The target is a VOC domain-containing protein from Bacteroidota.

Target sequence: MNLNHLNLSVPDLAAARSFFETYLEFTCVDSKQNEVLSVLHGDNGFILVLMSEKMNREGNHRYPDSFHIGFYLTDEQEVLNKFDQFSSAGLVMEHAPQRIRKVFGFYYMHQNILIEIVCELNEVID

Starting binder: MSEEEREFYIRLFLVTLNIFMMGTRRLREAKQAGKLSPEEVAETEKLLGKILDVVIMFYEAIANS

Every structure and outcome here comes from computation, with no binding measured.

What happens with p.Met21Thr? In the binder's first helix, Met21 rests against target strand residues His5 and Ile47. The change is predicted to destabilize the complex. Threonine keeps Ile47 and picks up Val39 but loses His5, probably because its short, partly polar side chain cannot match methionine's reach. The starting design remains the template, the best design so far.

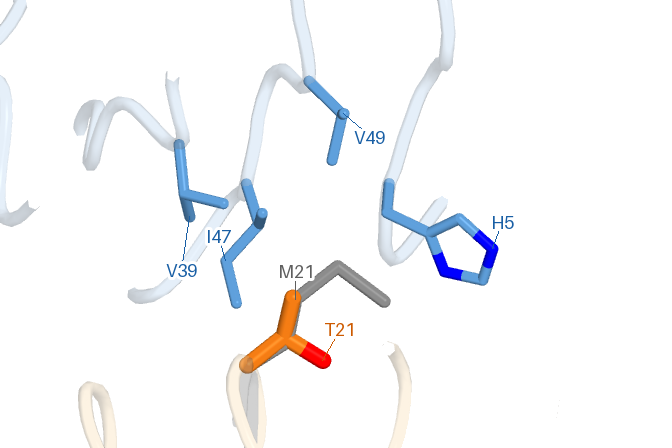
p.Met21Thr near target His5, Val39, Ile47 and Val49, with the old side chain gray, the new one orange and target residues blue. Only one of the repeated predictions is pictured each time, with dashes for its possible hydrogen bonds; a bond that most other predictions lack is treated as absent in the text.

How about p.Thr24Val, a turn further along? The binder's Thr24 lies against target Val29 and hydrogen bonds to His41. The modelled interaction gets weaker, and the variant has no reliable placement on the target. Valine has much the same shape but no hydroxyl, which suggests that the bond to His41 matters.

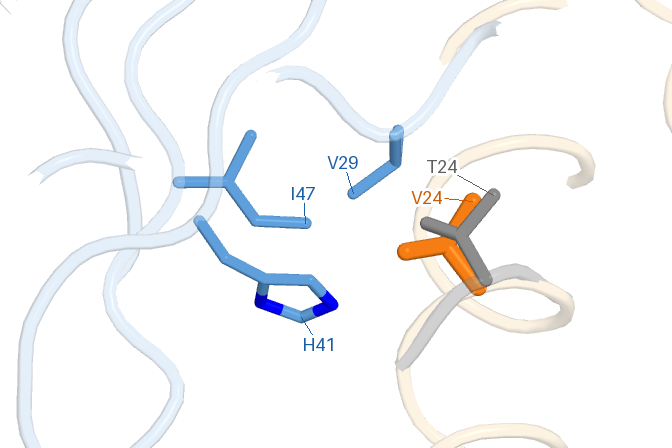
p.Thr24Val with target Val29, His41 and Ile47.

What does p.Tyr59Phe do in the second helix? The binder's Tyr59 contacts target Val36 and Met55. This change is expected to help, and it joins the template. Phenylalanine keeps those partners and adds Ser52 and Lys54, while binder Arg6 gains a hydrogen bond to the backbone of target Met55. Without its hydroxyl, the ring may settle more easily into this largely nonpolar patch.

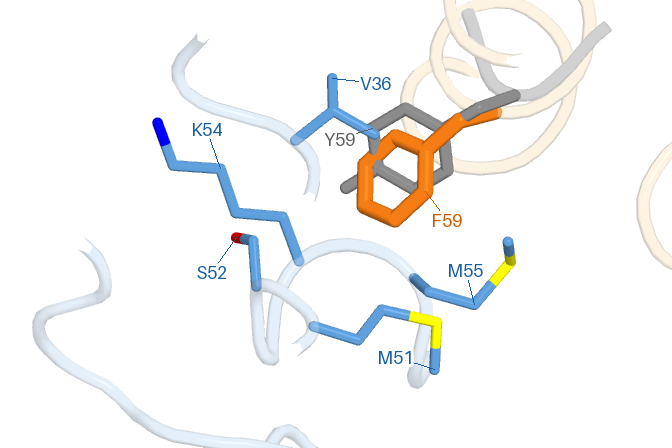
p.Tyr59Phe among target Val36, Met51, Ser52, Lys54 and Met55.

How does p.Leu52Ala fare? Also in the second helix, Leu52 only grazes target Ser31, Lys32, Asn34 and Leu37. Shortening it is predicted to be harmful. Alanine makes no lasting contact, and the backbone of binder Gly49 loses its hydrogen bond to target Ser31. Even a loosely fitting leucine seems to support this target loop.

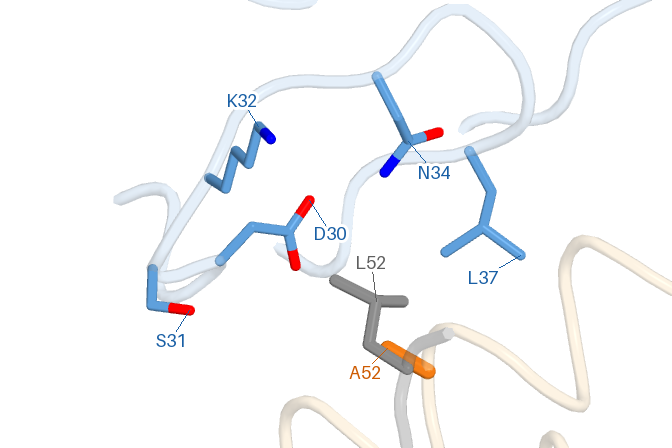
p.Leu52Ala beside target Asp30, Ser31, Lys32, Asn34 and Leu37.

What comes of pairing p.Phe13Ile with p.Ile56Trp? Binder Phe13, in the first helix, covers target Leu37, Met51 and Met55, while Ile56, in the second, meets Asn34 and Val36. The modelled interaction gets far weaker, with no trustworthy binding arrangement. Isoleucine may leave a gap where the ring was, or tryptophan may crowd the loop, but their effects cannot be separated.

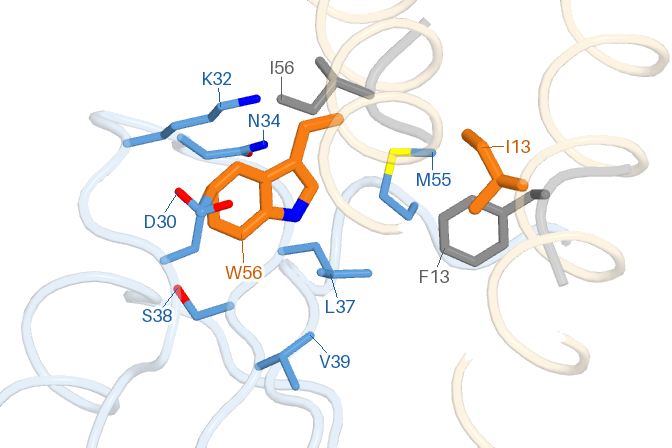
p.Phe13Ile and p.Ile56Trp, with target residues including Asn34, Leu37 and Met55.

And p.Ile62His? Near the end of the binder's second helix, Ile62 leans on target Met55. The change is expected to hurt. Histidine only brushes Met55 and Arg57, and although binder Glu60 and Ala63 now reach Met55, Phe13 and Arg6 lose their hold on it. A polar ring is probably a poorer partner for methionine than isoleucine is.

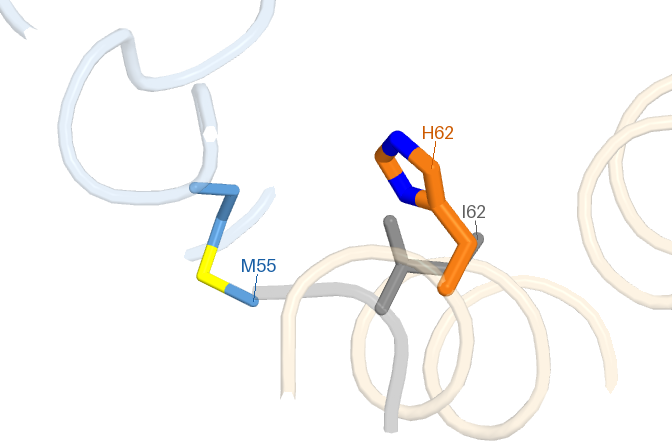
p.Ile62His next to target Met55.

What if p.Glu3Gln is combined with p.Leu52Thr? Near the binder's N-terminus, Glu3 forms a salt bridge with target Arg57, while Leu52 skims Leu37 and the loop around Ser31. Together the changes are predicted to destabilize the complex. Threonine hydrogen bonds to target Ser31 and contacts Lys32, but neutral glutamine hardly engages Arg57. The lost charge pair, the smaller side chain at 52, or both could be responsible.

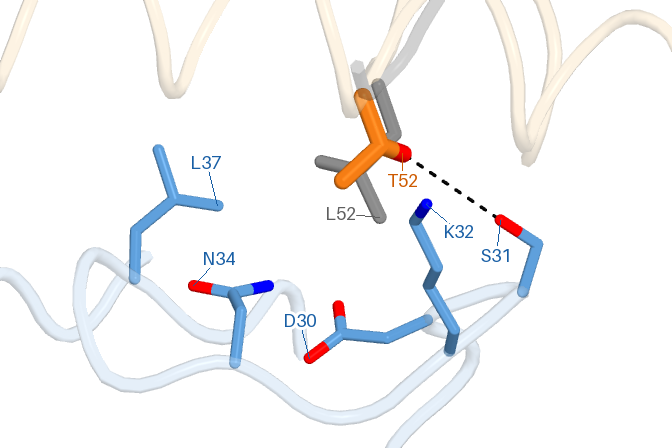
p.Leu52Thr with target Asp30, Ser31, Lys32, Asn34 and Leu37.

What is the effect of p.Leu48Pro? Leu48 sits in the binder's second helix, in faint contact with target Ser31. The change is predicted to be very harmful. Proline has no stable contact, and hydrogen bonds disappear between binder Thr24 and target His41 and between binder Gly49 and target Ser31. Proline lacks the backbone NH that a helix relies on, so it probably distorts the scaffold.

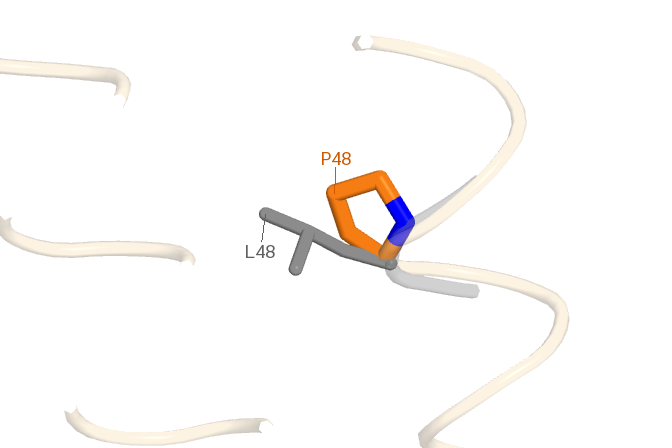
p.Leu48Pro, with no target residue near enough to draw.

Where do p.Leu52Phe and p.Phe59Tyr lead together? Binder Leu52 lightly touches the target's Ser31 loop and Leu37, and Phe59 sits against Val36, Ser52, Lys54 and Met55. The modelled interaction stays about the same, and the template is unchanged. Phe52 settles on target Asp30, Ser31 and Leu37, while Tyr59 gains Met51 but gives up Ser52 and Lys54. Since tyrosine was the less favorable residue at 59 earlier, it may be cancelling a gain at 52.

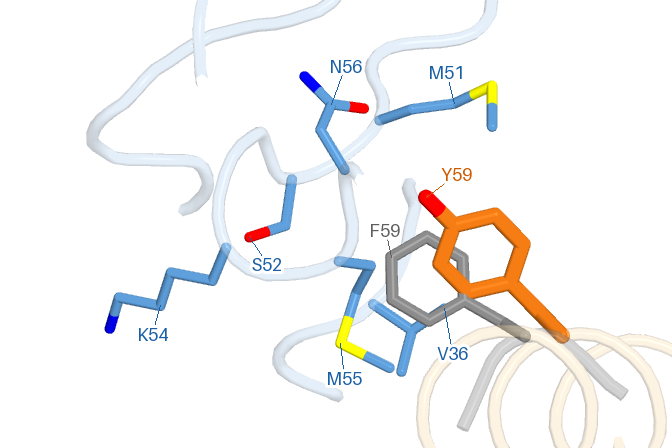
p.Phe59Tyr among target Val36, Met51, Ser52, Lys54, Met55 and Asn56.

How do p.Glu7Ala and p.Phe20Tyr turn out? Both are in the binder's first helix, where Glu7 has no persistent target contact and Phe20 rests on target Val39. The pair is predicted to stabilize the complex, and both enter the template. Ala7 stays clear of the target, while Tyr20 keeps Val39 and hydrogen bonds to Asp30, although binder Gly49 loses its bond to target Ser31. The added hydroxyl is a plausible explanation, but neither change is tested alone.

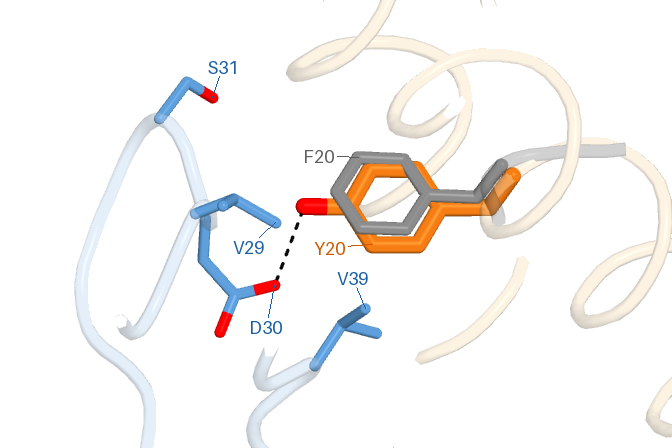
p.Phe20Tyr with target Val29, Asp30, Ser31 and Val39.

What about reversing a charge with p.Glu4Lys? Glu4, early in the binder's first helix, has no regular partner on the target. The change is predicted to be harmless but brings no gain, so it is not kept. Lysine finds no partner either, as would be expected of a position facing solvent.

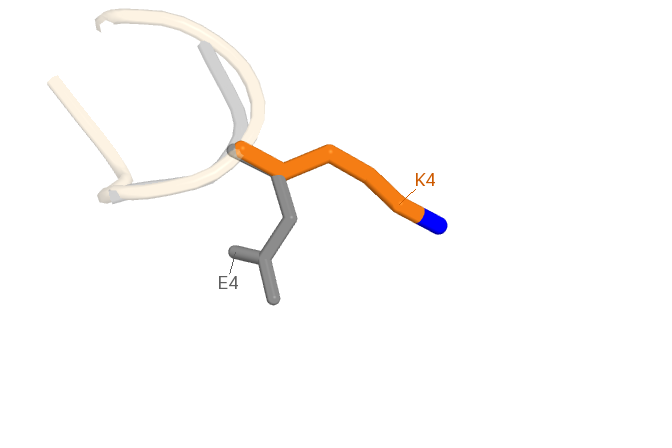
p.Glu4Lys, with no target residue within drawing range.

What follows from p.Arg6Ala? Binder Arg6 hydrogen bonds to the backbone of target Met55 and lies against Arg57, despite their shared positive charge. The modelled interaction gets weaker. Alanine cannot make that bond and scarcely reaches Arg57. Arginine's contacts apparently outweigh any repulsion.

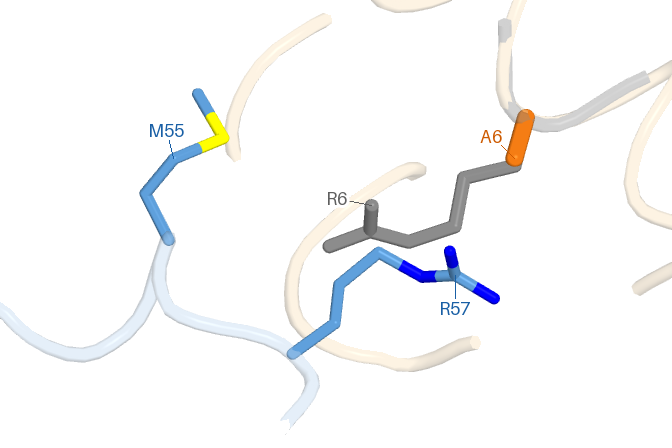
p.Arg6Ala near target Met55 and Arg57.

How does p.Arg6Met compare? It puts a long, uncharged side chain in place of the same binder arginine, with its bond to target Met55 and contact with Arg57. This is expected to hurt a great deal. Methionine still lies against Arg57, but the backbone bond is gone, as are binder Glu3's salt bridge and Phe59's contact with target Ser52. Both replacements suggest that arginine's hydrogen bond matters, though why methionine disturbs more than alanine is unclear.

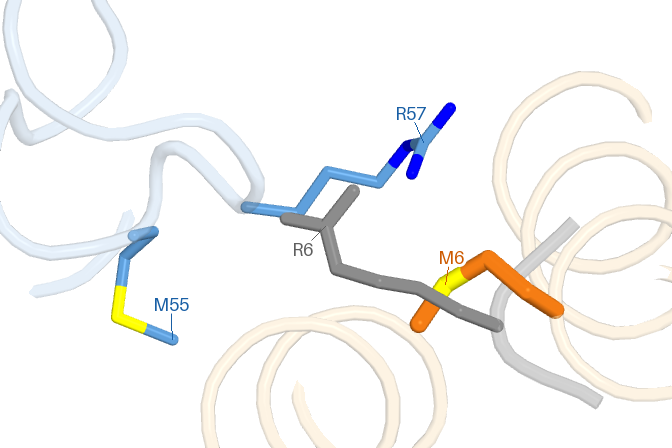
p.Arg6Met near target Met55 and Arg57.

What does p.Leu52Phe do on its own? In the current template, binder Leu52 makes only glancing contact with target Asp30, Lys32, Asn34 and Leu37. The change is predicted to be helpful and is carried forward. Phenylalanine presses against all of these and Ser31. Binder Tyr20 trades its bond to Asp30 for bonds to the Ser31 side chain and the backbones of Val29 and Ser31. The ring probably fills space that leucine leaves open, consistent with the poorer showing of the alanine and threonine variants.

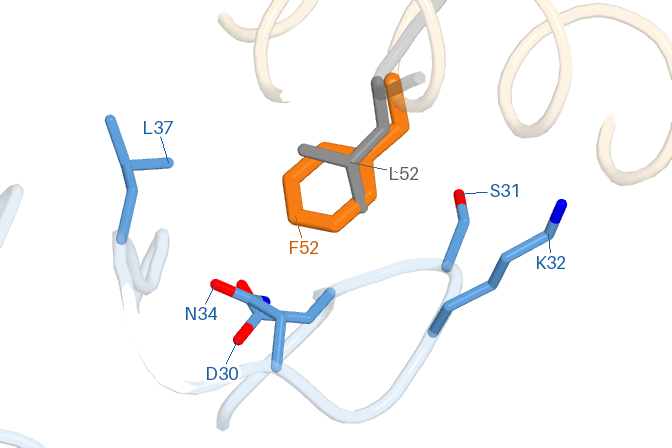
p.Leu52Phe against target Asp30, Ser31, Lys32, Asn34 and Leu37.

What results from p.Phe59Met with p.Glu60Leu? Binder Phe59 now contacts target Val36, Met51, Ser52 and Met55, and its neighbor Glu60 just brushes Val36. The pair is predicted to destabilize the complex severely. The binder sits differently, and neither new residue keeps a stable target contact. Losing the ring may remove an anchor, though the leucine could also contribute.

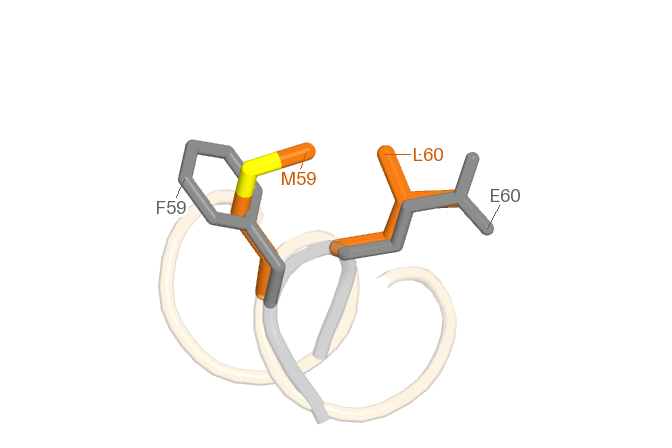
p.Phe59Met and p.Glu60Leu, with the old binder overlaid on the new pose and no target residue close enough to draw.

How do p.Thr16Ser and p.Ala61Ile fare? Neither Thr16, in the binder's first helix, nor Ala61, in its second, has a consistent target contact. The modelled interaction is essentially unchanged, and the template stays as it is. Binder Ile56 gains contact with target Leu37, but both new residues remain off the interface, which probably explains the tolerance.

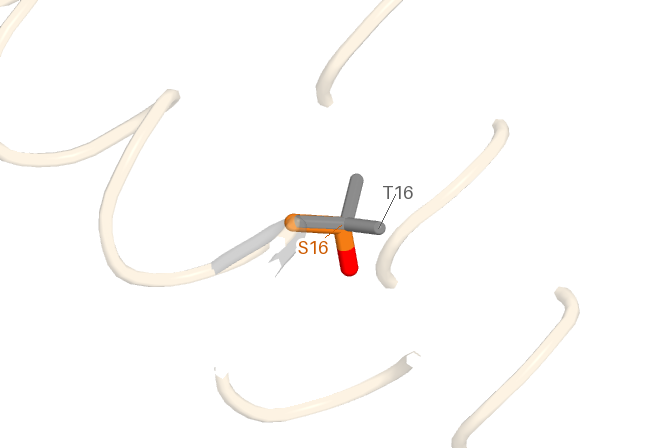
p.Thr16Ser, with no target residue near enough to show.

The best design overall carries p.Glu7Ala, p.Phe20Tyr, p.Leu52Phe and p.Tyr59Phe. Its modelled interaction is much stronger than that of the starting binder, and its interface is predicted with confidence.

Final binder: MSEEERAFYIRLFLVTLNIYMMGTRRLREAKQAGKLSPEEVAETEKLLGKIFDVVIMFFEAIANS

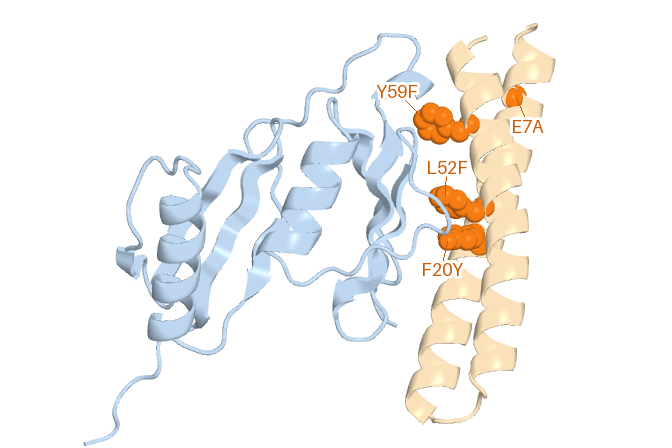
The whole final complex, with the target pale blue, the binder pale orange and side chains that differ from the start as orange spheres.

For this target, the predictions favor large nonpolar side chains over the patch formed by Val36, Leu37, Met51 and Met55. Binder position 59 does best with phenylalanine, supported by Phe13, Ile56 and Ile62. Phenylalanine also suits binder position 52, against the target loop from Asp30 to Asn34, and a long methionine at 21 spans target His5, Ile47 and Val49.

Around this core, the predictions favor well-placed polar groups: binder Thr24 bonding to target His41, Arg6 to the backbone of Met55, and probably Tyr20 to the Ser31 loop. The final model also has salt bridges from binder Glu3 to target Arg57 and from binder Asp53 to target Lys32, though neither is tested in isolation. Binder positions 4, 16 and 61 tolerate the changes tried. The models argue against shrinking binder residues 21 or 52, removing the hydrogen-bonding groups at 6 or 24, putting histidine at 62, and placing proline within the second helix.